# An antibody Fv against a bacterial nitroreductase/quinone reductase family protein

The binder covers a stretch of strands on this bacterial nitroreductase/quinone reductase family protein, along with neighboring loops and helices. Arginines cluster on one part of that surface, while another presents tryptophans and a glutamate.

Target: MSAEPKYLYLITTGRRSGRPRRIEIWFTRHDGRYYLVAEHGSKAQWVQNLLADPAVRVRVGSRRFRGLARVVDRRGERSLVGVIRKLSEAKYGWGDGLVVEITPPRRAHPAR

Starting Fv: VH: QVQLVQSGAEVKKPGSSVKVSCKASGGSKYSYDISWVRQAPGQGLEYLGEVFVHFGGTNYNKKFKGRVTITADKSTSTAYMELSSLRSEDTAVYYCARNGPSQTNPGNAFAYWGQGTMVTVSS VL: DVVMTQSPLSLPVTLGQPASISCRSSQSLDDFDKPIKLNWFQQRPGQSPRRLIYKVSDRDSGVPDRFSGSGSGTDFTLKISRVEAEDVGVYYCMQDDKFPATFGQGTKLEIK

Predicted starting complex, target first:
Amino acid sequence: MSAEPKYLYLITTGRRSGRPRRIEIWFTRHDGRYYLVAEHGSKAQWVQNLLADPAVRVRVGSRRFRGLARVVDRRGERSLVGVIRKLSEAKYGWGDGLVVEITPPRRAHPAR
Amino acid sequence: QVQLVQSGAEVKKPGSSVKVSCKASGGSKYSYDISWVRQAPGQGLEYLGEVFVHFGGTNYNKKFKGRVTITADKSTSTAYMELSSLRSEDTAVYYCARNGPSQTNPGNAFAYWGQGTMVTVSS
Amino acid sequence: DVVMTQSPLSLPVTLGQPASISCRSSQSLDDFDKPIKLNWFQQRPGQSPRRLIYKVSDRDSGVPDRFSGSGSGTDFTLKISRVEAEDVGVYYCMQDDKFPATFGQGTKLEIK
Repeated sequence: MSAEPKYLYLITTGRRSGRPRRIEIWFTRHDGRYYLVAEHGSKAQWVQNLLADPAVRVRVGSRRFRGLARVVDRRGERSLVGVIRKLSEAKYGWGDGLVVEITPPRRAHPAR
Repeated sequence: QVQLVQSGAEVKKPGSSVKVSCKASGGSKYSYDISWVRQAPGQGLEYLGEVFVHFGGTNYNKKFKGRVTITADKSTSTAYMELSSLRSEDTAVYYCARNGPSQTNPGNAFAYWGQGTMVTVSS
Repeated sequence: DVVMTQSPLSLPVTLGQPASISCRSSQSLDDFDKPIKLNWFQQRPGQSPRRLIYKVSDRDSGVPDRFSGSGSGTDFTLKISRVEAEDVGVYYCMQDDKFPATFGQGTKLEIK
């Protein structure tokens, strides 16, 4: 695991069906958290799903975890939004979208 | 719309090298990957490898490791595939292909294709 | 490498009738966390390949709805509900789940 993975796999709970919804998506890391940038903002189904149920499952490389997702407040958290957009621009050539933060659990549990 | 325009046909001798270009134009500024695939006359498709233009790095099919080099120049939106130590069985049409621009459905699903570049290796 | 095996390799079809092409992978392409990365391409005579279907069943923009894909695990199918003259060509399945990407041998569709 020497190279940073290109993609994150996000599993949200479908807000109407209750079923898992899987996407493969660009991501960045910052300060122990994972960030996604939504091109279509809150119109994206995966964003609507995590707004309804912020508990998500994540796979990044060999790491799997349950995390909590939130939309970062564009007005109240301008510095964080700016940092994440620059990180995404550097990694993928684009970062102009709605920032979503995924916070992993504070302490990972083996085999839990 | 996204267009991939490749360099022209090449005739090469065994033991030489060929470098094919693939210029991407149109579409969004989103990150993209360029993959290379070849097709020998009357044959199927064979994957050679890819370059991740913005993310960085390459992956090569081990069948061609040591002979194929794939590079990209972001400033000109052009990818290159170089195949060395050419043999007659390398005679093929060489295609570049690009993934679609969607961040939630990224990957090298080969959404856009170049017109192909015929490389003929003959003694 | 994952071996992709198509059947049939030659498919003569009466104009207006349905056609079905099978593709089998040597390993399961199912993944609990990821979308299934199984694709279908059409290559008309003298032309570059064109993607028709990605993620098993998603049609590309501009692909007629008479084309549909299905399957899971190791077994996948491309169906054309009503073959038209412009459908003549070679059809390839391709997996992009396990590097390197690998193609089936191709199925040549002809009007008889």

All structures and binding effects here are model predictions, and experiments might show otherwise. Binder residues carry HC (heavy chain) or LC (light chain) and are numbered sequentially along each chain, without an antibody numbering scheme. Unprefixed residues belong to the target. Each mutant is compared with the parent sequence, the best design so far.

## The CDR-H3 and CDR-L1 loops

HC Q103 lies against W26, E39 and W94 and hydrogen-bonds to the backbone of V37 and E39. LC K34 rests on Y9, near the similarly charged R59. What do HC Q103P and LC K34P do together?

Result: The pair is predicted to be strongly damaging, and no reliable pose emerges. Proline restricts the backbone, so either loop may be distorted.

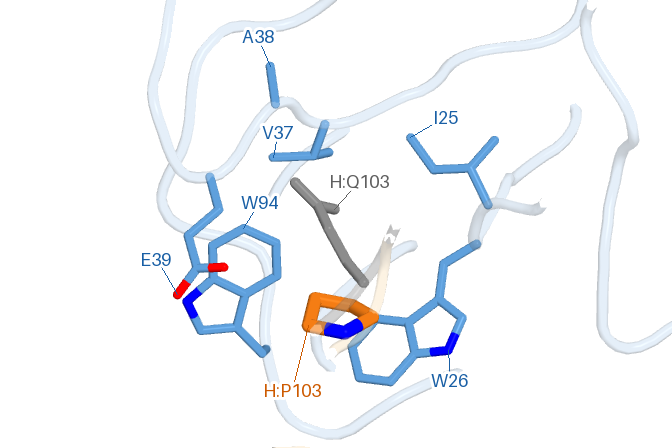
HC Q103P is shown with the old side chain gray, the new one orange, and target residues including W26, E39 and W94 blue. Throughout, dashed lines are the polar contacts of just the one model drawn; some don't hold up in repeat predictions, and the text doesn't count them.

LC F32 leans on R57, and its backbone hydrogen-bonds to R22. What does adding a hydroxyl through LC F32Y do?

Result: It is predicted to be neutral and is not kept. Tyrosine retains those contacts and adds a hydrogen bond to R57, perhaps merely replacing one with water.

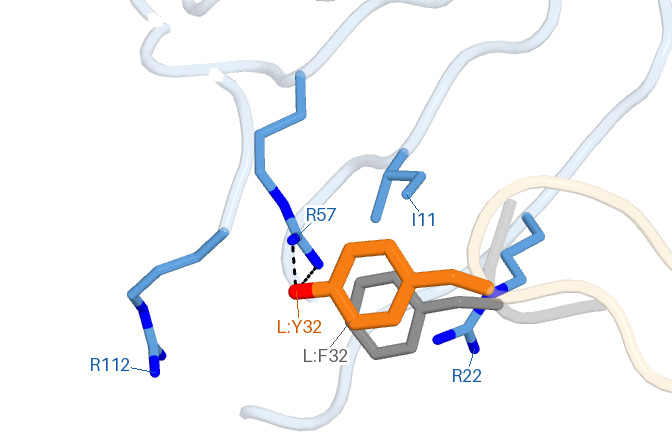
LC F32Y is shown with I11, R22 and R57.

HC P106 sits against Y7 and W26. How does HC P106R fare?

Result: This mutant is less likely to bind, by the model, and its placement is uncertain. A long, charged side chain may fit these rings less well than compact proline.

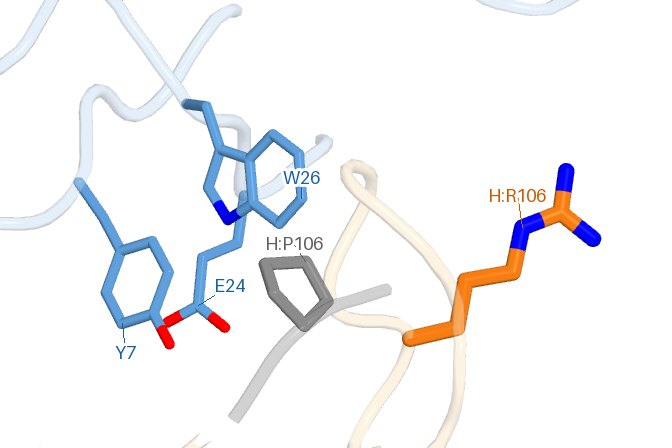
HC P106R is laid onto the parent's pose beside Y7, E24 and W26.

## Around E39 and the tryptophans

In CDR-H1, HC Y30 touches W26 and W94 and hydrogen-bonds to E39. What happens with HC Y30N?

Result: The substitution is predicted to be deleterious, leaving no dependable pose. Asparagine is probably too short to cover the tryptophans and reach E39.

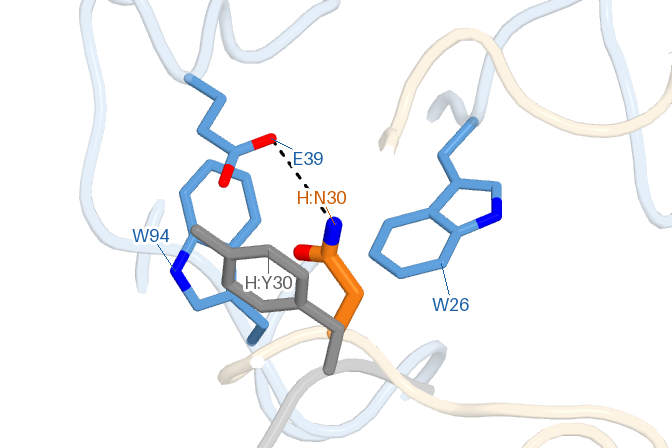
HC Y30N appears with W26, E39 and W94.

HC Y30F removes the hydroxyl beside E39, while LC K34Q removes the charge near Y9 and R59. What is their joint effect?

Result: Binding is much less likely, by the model, which cannot settle on a pose. Losing the E39 bond may matter, but either substitution could be responsible.

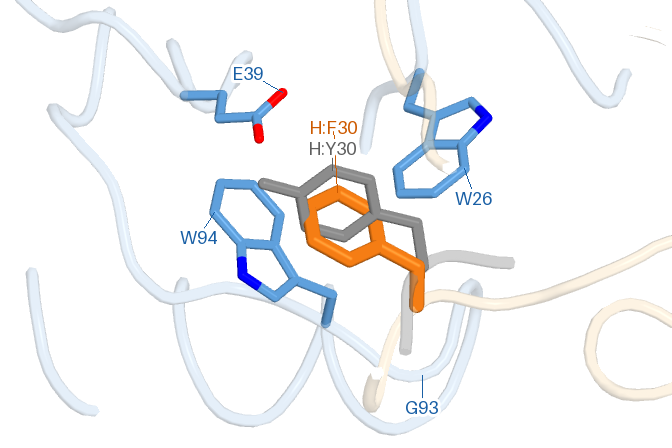
HC Y30F is drawn with W26, E39, G93 and W94.

In CDR-H3, HC T104 contacts I25 and W46. What does a negative charge, HC T104D, do here?

Result: It is predicted to be highly advantageous, and this mutant becomes the parent sequence. Aspartate only grazes nearby residues, including I25, E39 and W46. Elsewhere, HC Y30 loses its packing on W26, and HC S31 its backbone bond to Y92. These contacts do not explain the gain.

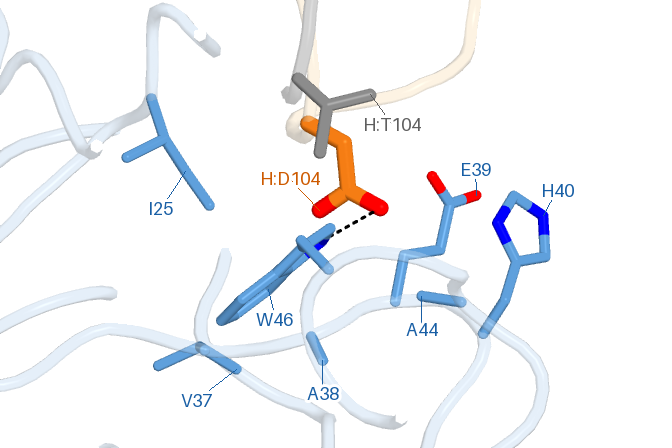
HC T104D appears among I25, E39, A44 and W46.

## From W26 to the arginine patch

HC Q103 still meets W26 and W94 and hydrogen-bonds to V37 and E39, and LC K34 remains on Y9. What follows from HC Q103P with LC K34S?

Result: The combination is predicted to be severely deleterious. Proline contacts W26, E39 and W94 without glutamine's hydrogen bonds, while serine keeps Y9 and bonds to R59. Relieving an apparent charge repulsion does not guarantee a better design.

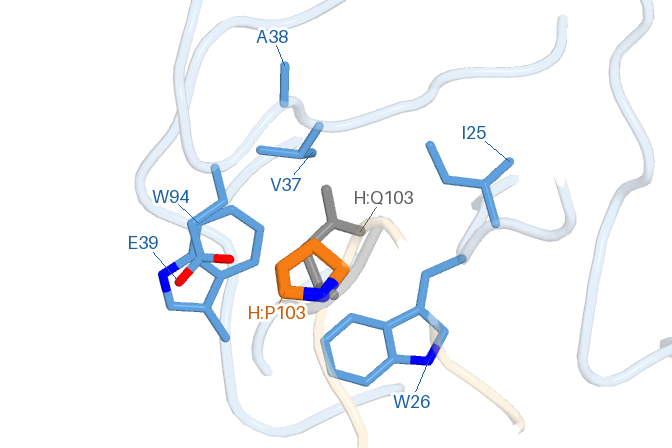
HC Q103P is shown with W26, V37, E39 and W94.

HC F52 in CDR-H2 now only brushes K6, and LC D33 forms salt bridges with R59 and R64. How do HC F52P and LC D33E fare?

Result: They are predicted to be damaging. Glutamate keeps the salt bridges and proline still brushes K6, so the local contacts offer no explanation. Proline might strain CDR-H2, but its effect is not isolated.

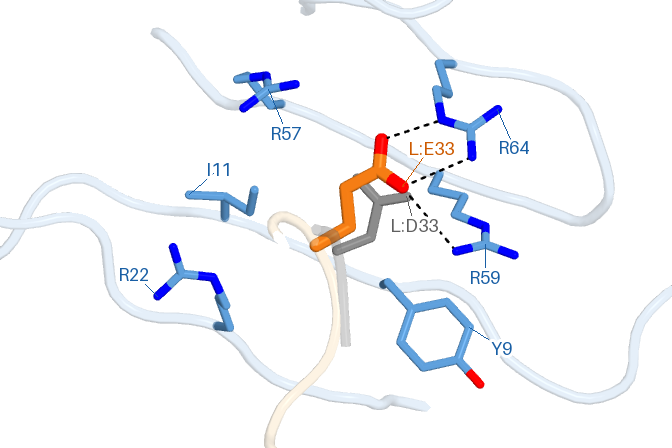
LC D33E is drawn with R57, R59 and R64.

LC K34 touches Y9, and LC P35 touches Y9 and E24. What if both become aromatic, through LC K34F and LC P35F?

Result: The mutant is far less likely to bind, by the model. The rings spread across the strands around Y9, but the pose shifts and LC F32 loses its backbone bond to R22. The added bulk may displace the loop.

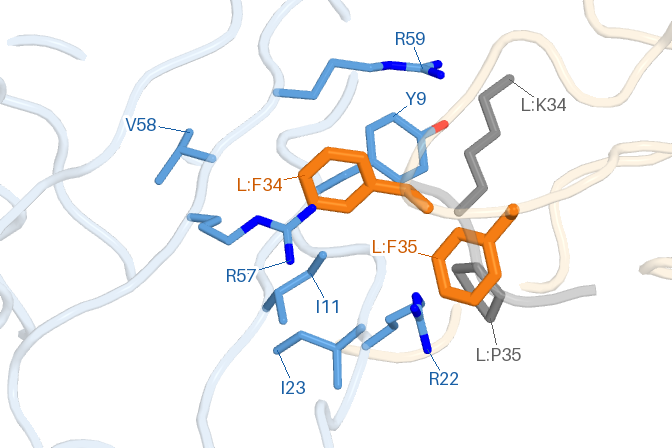
LC K34F and LC P35F appear with Y9, R22, R57 and R59.

## The W26, E39 and W94 surface

What does HC Q103P do alone, replacing the glutamine that touches W26 and W94 and bonds to V37 and E39?

Result: It is predicted to be deleterious. Proline lies against W26, E39 and W94 and gains a backbone hydrogen bond to W26, which may not repay the lost bonds in this setting. The larger drop when LC K34S accompanies it suggests that serine carries its own cost.

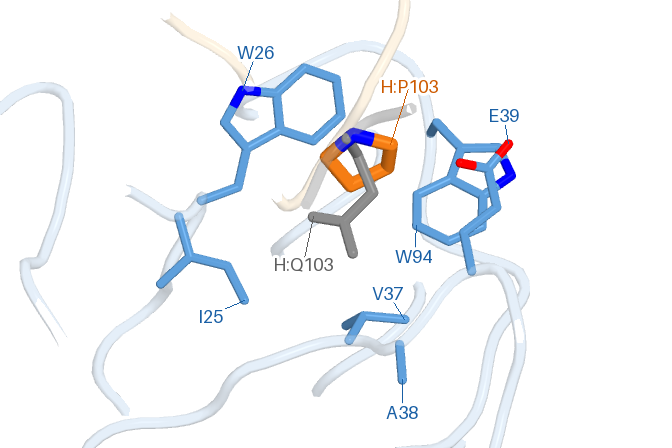
HC Q103P is pictured with W26, V37, E39 and W94.

HC Y30 currently touches W94 and hydrogen-bonds to E39, both also contacted by HC Q103. What happens when HC Y30R joins HC Q103P?

Result: The pair is predicted to be beneficial, and both enter the parent sequence. Arginine lies on W26 and W94 and forms a salt bridge with E39, while proline again bonds to the W26 backbone. Comparison with proline alone credits arginine in this background, plausibly because it suits both aromatic rings and an acid. Whether arginine needs the proline is untested.

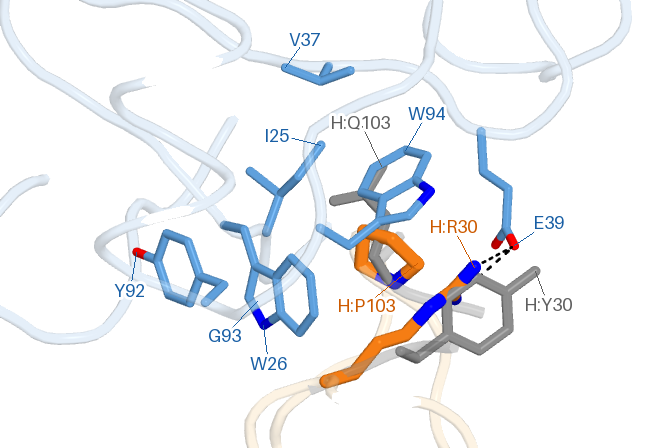
HC Y30R and HC Q103P are shown with W26, E39 and W94.

HC P106 now nestles against Y7, E24, I25 and W26, with LC K34 on Y9. What do HC P106W and LC K34M bring?

Result: They are predicted to be very damaging, with no trustworthy pose. Tryptophan may overfill proline's space, although methionine could contribute.

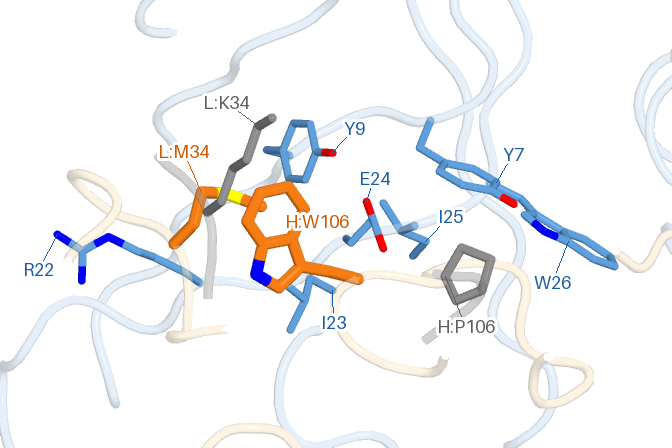
HC P106W and LC K34M are laid onto the parent's pose near Y7, Y9, E24 and W26.

## K6 and the edges of the site

HC G57 in CDR-H2 has no consistent target contact, and HC P101 in CDR-H3 hardly reaches W26. How do HC G57E and HC P101V fare?

Result: This mutant is more likely to bind, by the model, and becomes the parent sequence. Glutamate forms a salt bridge with K6 as HC D33 loses its own, and valine settles against W26. Either the new charge pairing or the nonpolar contact could account for the gain.

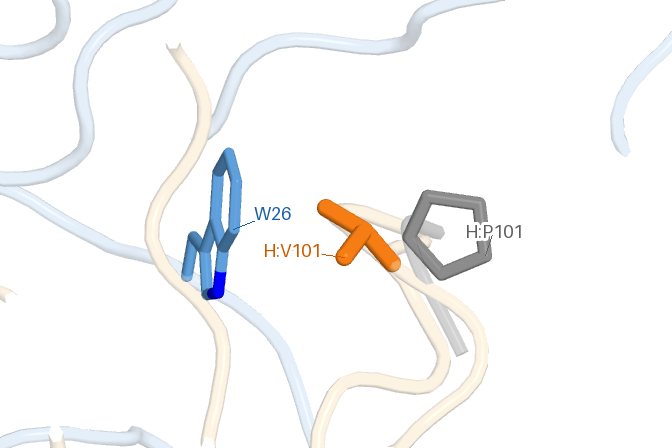
HC P101V is drawn beside W26.

HC F52 rests on K6 in this parent sequence. What does HC F52M change?

Result: It is predicted to be tolerated, with no clear gain, so phenylalanine stays. Methionine also rests on K6, suggesting that either nonpolar side chain can cover lysine's hydrocarbon stem.

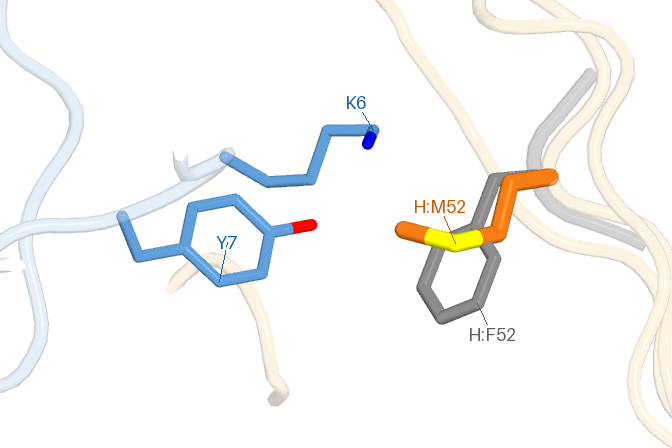
HC F52M appears with K6 and Y7.

In CDR-H3, HC S102 skims W26 and HC N105 skims E24. What comes of HC S102L with HC N105H?

Result: The pair is predicted to be strongly deleterious. Leucine only grazes E39, histidine only grazes E24, and LC F32 loses contact with R64. These small differences hardly explain the drop, though an altered loop shape might.

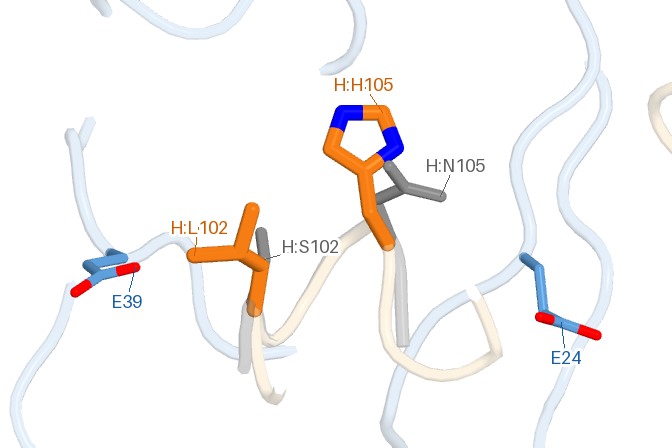
HC S102L and HC N105H are shown with E24 and E39.

## The charges at E39 and R59

HC R30 pairs with E39, and LC D33 with R57, R59 and R64. What is the effect of HC R30Q with LC D33Y?

Result: Binding is less likely, by the model, and the parent sequence stands. Glutamine keeps the tryptophan contacts, and tyrosine spreads over I11, V58 and the arginines, but the salt bridges vanish at both positions. Packing seems a poor replacement for charge pairing at one or both sites.

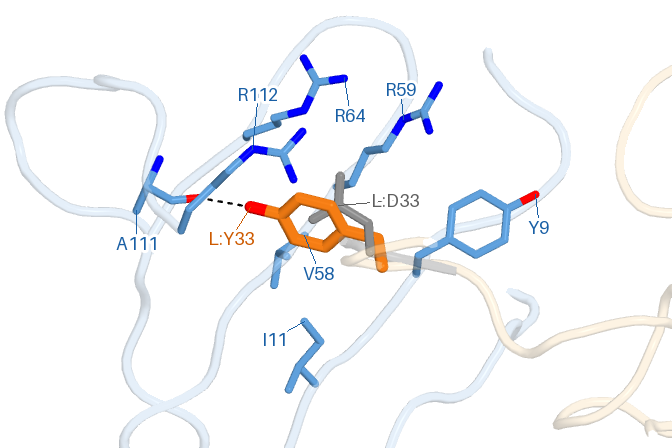
LC D33Y is drawn with I11, V58, R59 and R64.

## The whole interface

The best design carries HC Y30R, HC G57E, HC P101V, HC Q103P and HC T104D, with an unchanged light chain. It is far more likely to bind than the starting Fv, by the model, and its interface is predicted with confidence.

Final Fv: VH: QVQLVQSGAEVKKPGSSVKVSCKASGGSKRSYDISWVRQAPGQGLEYLGEVFVHFGETNYNKKFKGRVTITADKSTSTAYMELSSLRSEDTAVYYCARNGVSPDNPGNAFAYWGQGTMVTVSS VL: DVVMTQSPLSLPVTLGQPASISCRSSQSLDDFDKPIKLNWFQQRPGQSPRRLIYKVSDRDSGVPDRFSGSGSGTDFTLKISRVEAEDVGVYYCMQDDKFPATFGQGTKLEIK

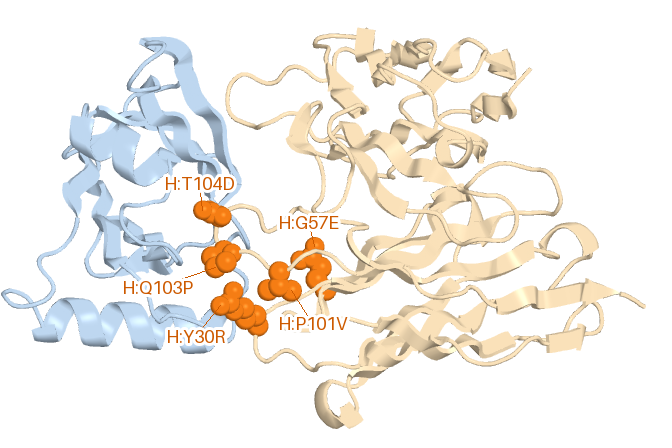
The final complex shows the target in pale blue and the binder in pale orange, with side chains that differ from the start as orange spheres.

What does this target want from a binder? Around W26 and W94, the predictions favor a long, positive side chain at HC 30 that also reaches E39, alongside compact CDR-H3 residues: HC V101, HC P103 and HC P106. HC P103 is favored only together with HC R30. Aspartate at HC 104 gives the clearest predicted gain, and in the final complex it touches I25 and hydrogen-bonds to W46.

Elsewhere, the favored design matches charges, with HC E57 facing K6, LC D33 facing the arginine patch and LC K37 facing E24. Backbone hydrogen bonds hold HC S31 to Y92 and LC F32 to R22. Phenylalanine or tyrosine serves at LC 32, and phenylalanine or methionine at HC 52.

The predictions disfavor a short side chain at HC 30 and bulk at HC 106. They also argue against replacing LC K34 or enlarging LC P35, HC S102 and HC N105, although that evidence comes from paired substitutions.